Client: The target is S-adenosylmethionine decarboxylase from Bacteroidota: MSNIYKEGLHILATLKEVAMDKLSTYESFALLIQALITAHDLKDLGSVFHNFEGGGFTAVVCLSESHISIHTWPEYALLNMDIYLSNFSRVNDAVVEQLFAALQDYFGGVVHDLVKVKR

The starting binder is a nanobody: EVQLVESGGGLVQAGGFLRLSCELRGSTFSKFAMAWFRQAPGKEREFVAGMGSESDYAEFVKGRFTISRDNAKSTVYLQMSSLKPEDTAIYFCARGVTPRVSSPEAVYFYWGRGTQVTVSS

The two are predicted to dock like this:
Amino acid sequence: MSNIYKEGLHILATLKEVAMDKLSTYESFALLIQALITAHDLKDLGSVFHNFEGGGFTAVVCLSESHISIHTWPEYALLNMDIYLSNFSRVNDAVVEQLFAALQDYFGGVVHDLVKVKR
Amino acid sequence: EVQLVESGGGLVQAGGFLRLSCELRGSTFSKFAMAWFRQAPGKEREFVAGMGSESDYAEFVKGRFTISRDNAKSTVYLQMSSLKPEDTAIYFCARGVTPRVSSPEAVYFYWGRGTQVTVSS
Repeated sequence: MSNIYKEGLHILATLKEVAMDKLSTYESFALLIQALITAHDLKDLGSVFHNFEGGGFTAVVCLSESHISIHTWPEYALLNMDIYLSNFSRVNDAVVEQLFAALQDYFGGVVHDLVKVKR
Repeated sequence: EVQLVESGGGLVQAGGFLRLSCELRGSTFSKFAMAWFRQAPGKEREFVAGMGSESDYAEFVKGRFTISRDNAKSTVYLQMSSLKPEDTAIYFCARGVTPRVSSPEAVYFYWGRGTQVTVSS
């Protein structure tokens, strides 16, 4: 175990111009998350998914190595996301990038307000 | 919208050849692994071959099947030779969520509708 704190990669983004069917309910997104967790050997410690009346959903996926969150806004054709993985037991920067790429591919739309920080 | 469209299935005599095709639409083709699975009647769906940065094959098809891809056409192929009646199945194209090939079907989020291959004895 390292004695020096290693900063993790945190990606924040807004996707705009996203199709309504991708923003309305979480069920398909939850299946994608399961595939991503398995493919990247991540550990889900608990997840909350909630569909709002009238459309839209929120999701927080708690991982042993941090988290993924999504909040959709169908009335504005957009969503906000963040993806953060620690670098404590292994280097996860590439995994953060691949998670972002897979989520971007799933939702489509145009990337807006993209921020990448190490912390 | 990500779509996978298989073609090239059919009826062939044992010892014959078929080439299956799978076109990916609505996604970045080269960033994710592609795989073929098959399902015979009454059996579980099983990995046949996959292609990402490297190719991988199930033992029961090594030396007989070849997977390839054409990035310009967003198409993955399965060249099948020395076909046996045991190869009779519905063949499904699948796209993974990472660039790595893996045999468990749980890591393949996107699936085609399948194409039937029937090998007569």

Consultant: Every structure and every shift in binding here is a prediction, not a measurement.

Client: The binder's Val107, in the CDR3 loop, rests against target Thr38 and Ala39. Is the Val107Ala variant predicted to bind more strongly?

Consultant: Yes, it appears to bind more strongly, and it becomes the working design. Alanine keeps both contacts, so the smaller side chain may simply fit more comfortably against this target helix.

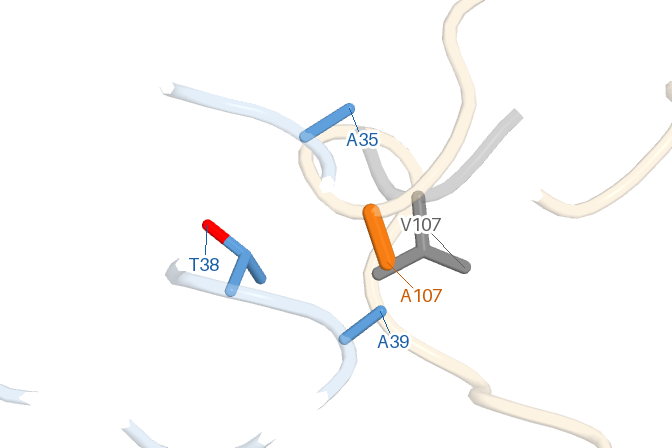
Val107Ala, with the old side chain in gray, the new one in orange, and target Ala35, Thr38 and Ala39 in blue. Throughout, dashed lines are the polar contacts of just the one model drawn; the text counts only contacts that most of the models share.

Client: Tyr110 in CDR3 only grazes target Leu32, Asp105 and Tyr106. Quick check on Tyr110Asn: gain, loss, or wash?

Consultant: A large predicted loss. The binder can no longer be placed reliably on the target. Such light contacts hardly explain that, though the ring may support the loop's shape.

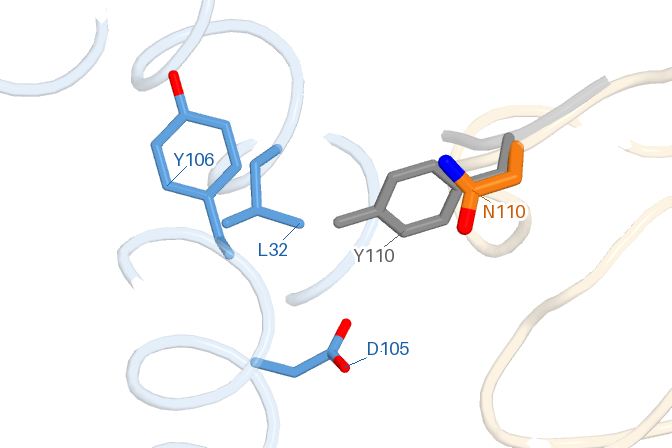
Tyr110Asn overlaid on the earlier pose, beside target Leu32, Asp105 and Tyr106.

Client: Ser27 in CDR1 hydrogen-bonds to target Asp105. Does Ser27Thr make the binder stickier?

Consultant: No, it is predicted to be far less sticky, with no dependable binding position. Threonine keeps the hydroxyl, but its extra methyl may hinder the geometry that the hydrogen bond needs.

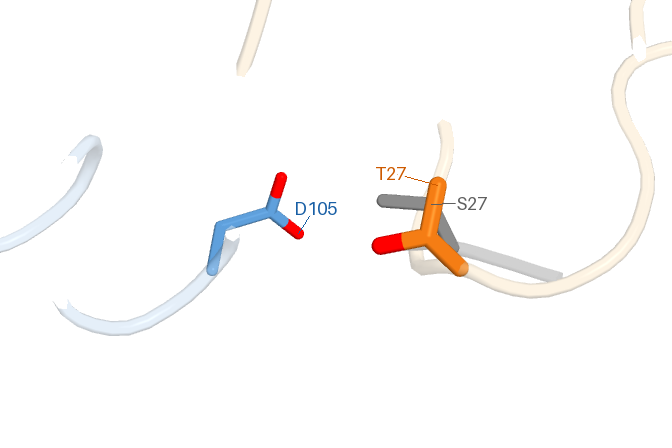
Ser27Thr overlaid on the earlier pose, beside target Asp105.

Client: In CDR3, Ser102 skims target Ala39, while Ala107 sits against target Thr38 and Ala39. Does Ser102Thr + Ala107Lys strengthen the binder's hold?

Consultant: No, predicted binding gets much weaker. Thr102 has no consistent contact. Lys107 keeps alanine's contacts, hydrogen-bonds to the backbone of target Thr38 and forms a salt bridge with target Asp41. Accommodating a long, charged side chain may cost more than those bonds repay, but either change could be responsible.

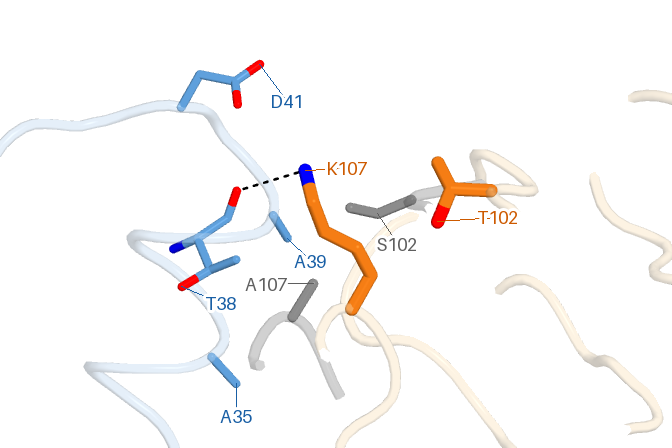
Ser102Thr + Ala107Lys, with target Thr38, Ala39 and Asp41.

Client: Tyr108 in CDR3 has only a faint contact with target Ala35. Is Tyr108Lys predicted to bind more strongly?

Consultant: No, it appears to bind far more weakly, and its placement is uncertain. The ring may brace the loop, or a charge may be unwelcome near this largely nonpolar surface.

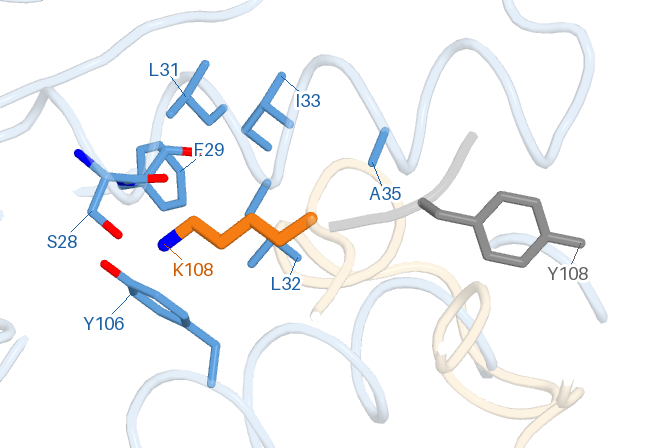
Tyr108Lys overlaid on the earlier pose, near target Leu31, Leu32 and Ala35.

Client: Arg95 in CDR3 forms a salt bridge with target Asp105. Is Arg95His a gain, a loss, or a wash?

Consultant: A large computed loss. His95 makes no lasting target contact, and the binder's Phe32 also loses touch with target Ala102. Histidine is shorter and mostly neutral, so it probably cannot replace arginine's reach and charge.

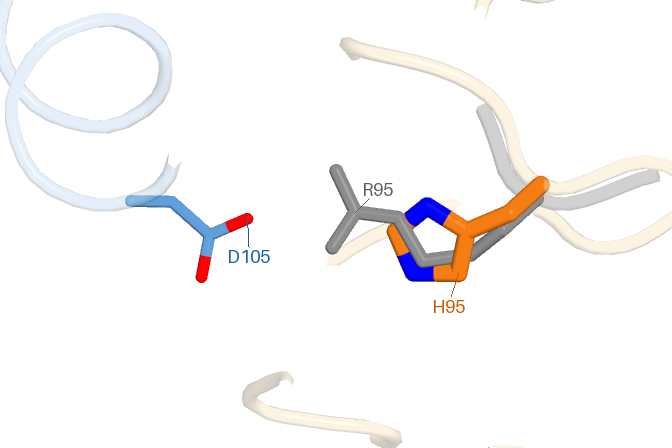
Arg95His, with target Asp105.

Client: Phe32 in CDR1 lies against target Ala102 and Asp105. Does Phe32Arg make the binder stickier?

Consultant: No, much less sticky in the prediction, even though Arg32 still meets Ala102 and gains a salt bridge to Asp105. The flat ring may fit better, and another positive charge could compete with the binder's Arg95 for that aspartate.

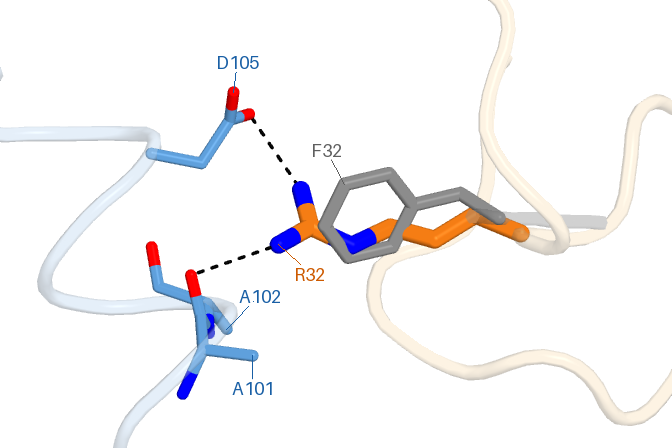
Phe32Arg, with target Ala101, Ala102 and Asp105.

Client: Back to the binder's Tyr110, at the fringe of target Leu32, Asp105 and Tyr106. Does Tyr110His strengthen the hold?

Consultant: No, modelled binding gets much weaker, and no trustworthy arrangement emerges. Neither histidine nor asparagine stands in for tyrosine, which suggests that its larger, more hydrophobic ring matters.

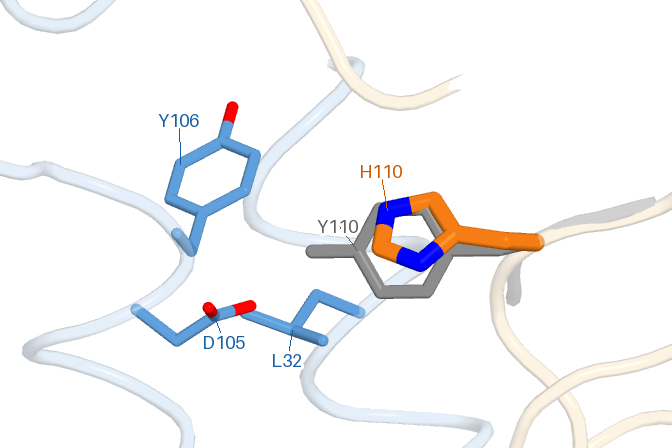
Tyr110His overlaid on the earlier pose, beside target Leu32, Asp105 and Tyr106.

Client: The binder's Ser102 brushes target Ala39, and its Ala107 meets target Thr38 and Ala39. Is Ser102Thr + Ala107Val predicted to bind more strongly?

Consultant: No, it appears to bind more weakly. Thr102 finds no stable partner, and Val107 touches the same residues as alanine. That fits the earlier preference for alanine over valine, although threonine may contribute.

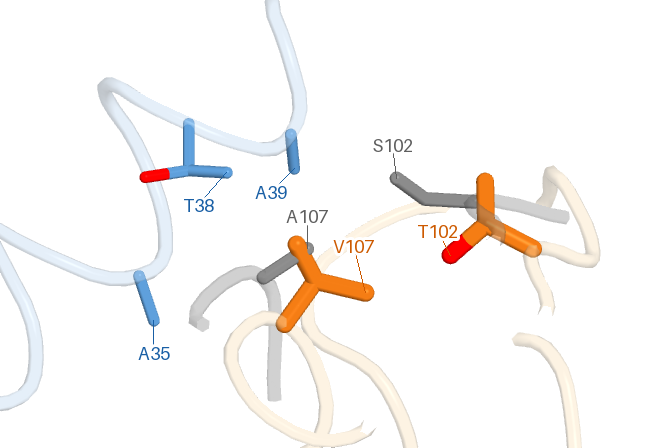
Ser102Thr + Ala107Val, with target Ala35, Thr38 and Ala39.

Client: In CDR3, Ala106 lightly touches target Gln34, Ala35 and Thr38, next to Ala107 on target Thr38 and Ala39. Ala106Gly + Ala107Ile: gain, loss, or wash?

Consultant: A large predicted loss, leaving the binding position unclear. Glycine may loosen the loop and isoleucine may crowd the helix, but their effects cannot be separated.

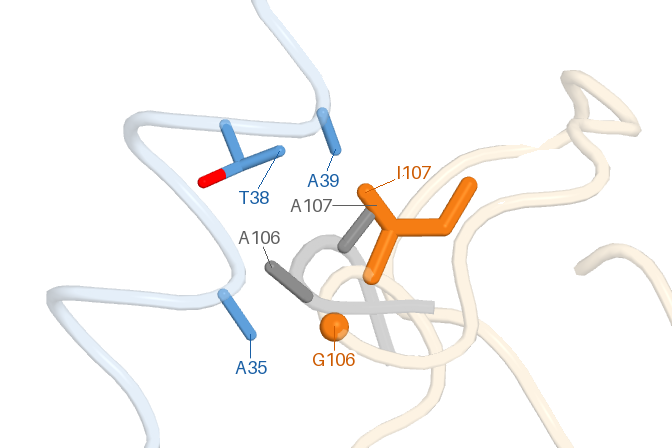
Ala106Gly + Ala107Ile, with target Ala35, Thr38 and Ala39.

Client: Take that same Ala106, just within reach of target Gln34, Ala35 and Thr38. Does Ala106Ser make the binder stickier?

Consultant: Yes, it is predicted to be stickier, and Ser106 joins Ala107 in the working design. It brushes the same residues, so the contacts do not explain the gain. A small hydroxyl may suit this partly polar spot.

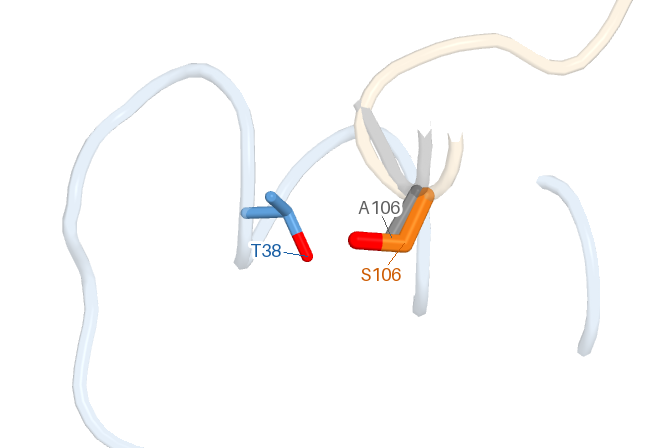
Ala106Ser, with target Thr38.

Client: In CDR3, Tyr108 grazes target Ala35, and Phe109 nestles against target Ser28, Leu31, Leu32 and Tyr106. Does Tyr108Asn + Phe109Ile strengthen the hold?

Consultant: No, computed binding gets much weaker, with no convincing placement. Removing both rings may sacrifice hydrophobic packing and loop support, though neither change can be blamed alone.

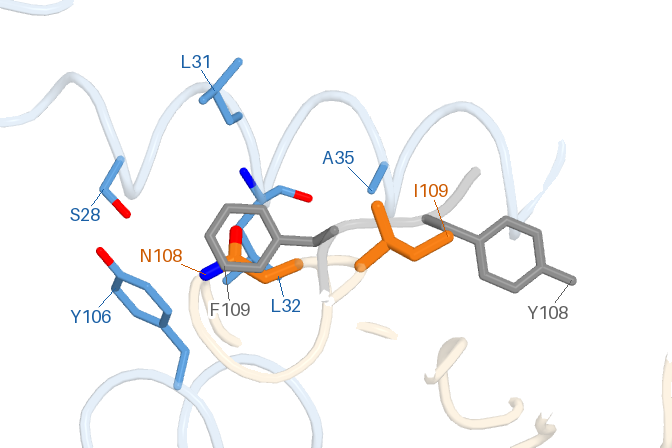
Tyr108Asn + Phe109Ile overlaid on the earlier pose, near target Leu31, Leu32, Ala35 and Tyr106.

Client: The binder's Phe32 rests on target Ala102 and Asp105, while its Tyr108 skims target Ala35. Is Phe32Tyr + Tyr108Ile predicted to bind more strongly?

Consultant: No, it appears to bind far more weakly, and the complex is too uncertain to read contacts from. Losing Tyr108 again accompanies a setback, but the added hydroxyl at position 32 could also interfere.

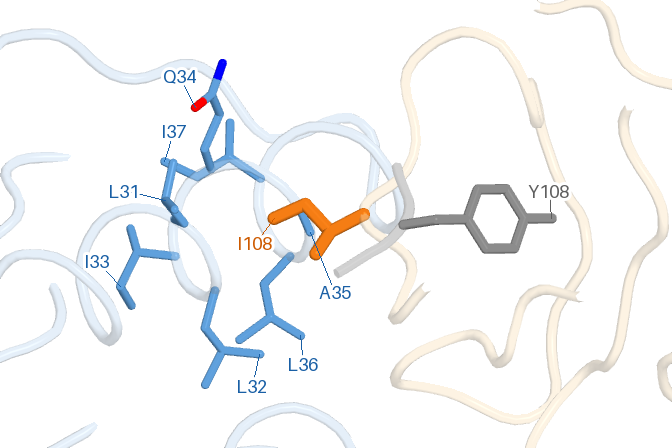
Tyr108Ile overlaid on the earlier pose, near target Leu31, Gln34 and Ala35.

Client: Pro99 in CDR3 leans on target Gln98. Quick check on Pro99Asp: gain, loss, or wash?

Consultant: A large modelled loss. Asp99 hardly reaches Gln98. Proline probably supplies both a packing surface and a backbone constraint that aspartate lacks.

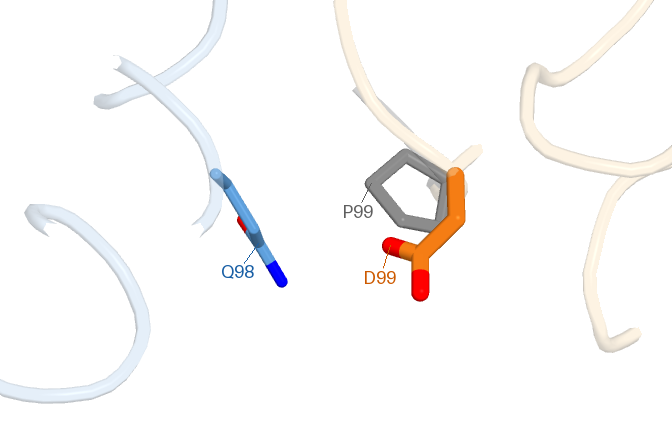
Pro99Asp, with target Gln98.

Client: In CDR3, Thr98 contacts target Ala39 and His40, and Phe109 covers target Ser28, Leu31, Leu32 and Tyr106. Does Thr98Ser + Phe109Tyr make the binder stickier?

Consultant: Yes, it is expected to be stickier, and both changes enter the working design. Ser98 keeps His40 but drops Ala39, while Tyr109 keeps the leucines and Tyr106 but drops Ser28. Those contacts do not account for the gain, and neither change is isolated. Retaining a hydroxyl at 98 and a ring at 109 plausibly preserves the fit.

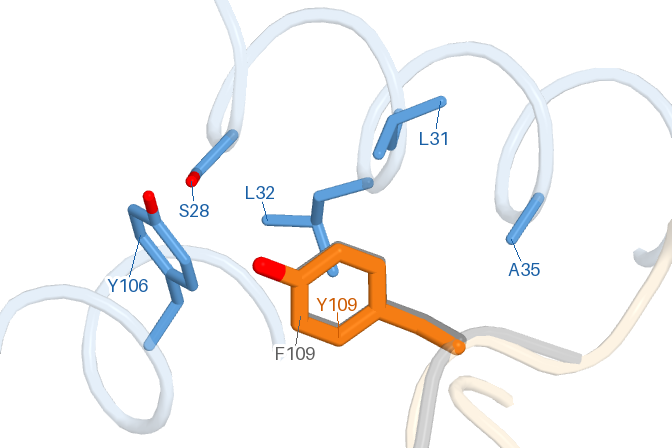
Phe109Tyr, with target Ser28, Leu31, Leu32 and Tyr106.

Client: The binder's Ser27 hydrogen-bonds to target Asp105, and Val97 in CDR3 presses against target Leu32, Ala35 and Leu36. Does Ser27Asp + Val97Glu strengthen the hold?

Consultant: No, predicted binding gets much weaker, without a reliable bound structure. Asp27 may repel the target's aspartate, and Glu97 would bring charge into a hydrophobic patch. Either could be enough.

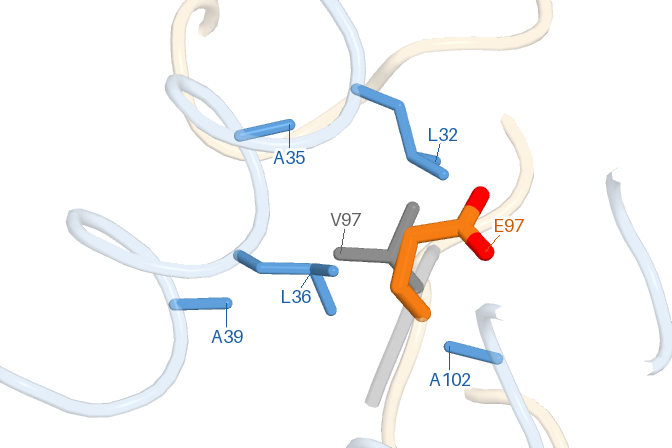
Val97Glu overlaid on the earlier pose, near target Leu32, Ala35 and Leu36.

Client: Which design comes out best overall?

Consultant: The one carrying Thr98Ser + Ala106Ser + Val107Ala + Phe109Tyr. It is predicted to bind far better than the start, with a confidently modelled interface. Its sequence is: EVQLVESGGGLVQAGGFLRLSCELRGSTFSKFAMAWFRQAPGKEREFVAGMGSESDYAEFVKGRFTISRDNAKSTVYLQMSSLKPEDTAIYFCARGVSPRVSSPESAYYYWGRGTQVTVSS

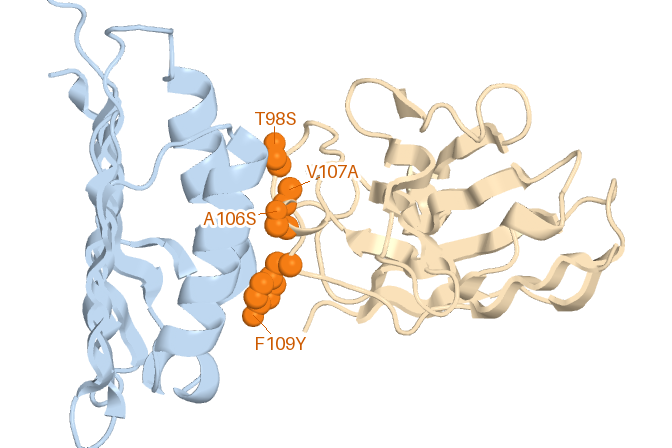
The final complex, with the target in pale blue, the binder in pale orange, and side chains that differ from the start as orange spheres.

Client: What does this target want from a binder?

Consultant: The predictions favor a close fit to its helices. Target Asp105 takes a salt bridge from binder Arg95 and a hydrogen bond from binder Ser27, with the binder's Phe32 ring alongside. The hydrophobic patch around target Leu32 suits a nonpolar residue at binder position 97 and an aromatic one at 109. Binder Ser98, Pro99 and Pro104 add compact contacts with target His40, Gln98 and Thr38, respectively. Near target Thr38, small binder residues fare best: serine at 106 and alanine at 107.

The predictions also favor keeping the binder's Tyr108 and Tyr110, however slight their contacts look. They argue against bulk at 107, against disturbing the partners of target Asp105, and against introducing charge at the packing positions, even when it offers a new salt bridge.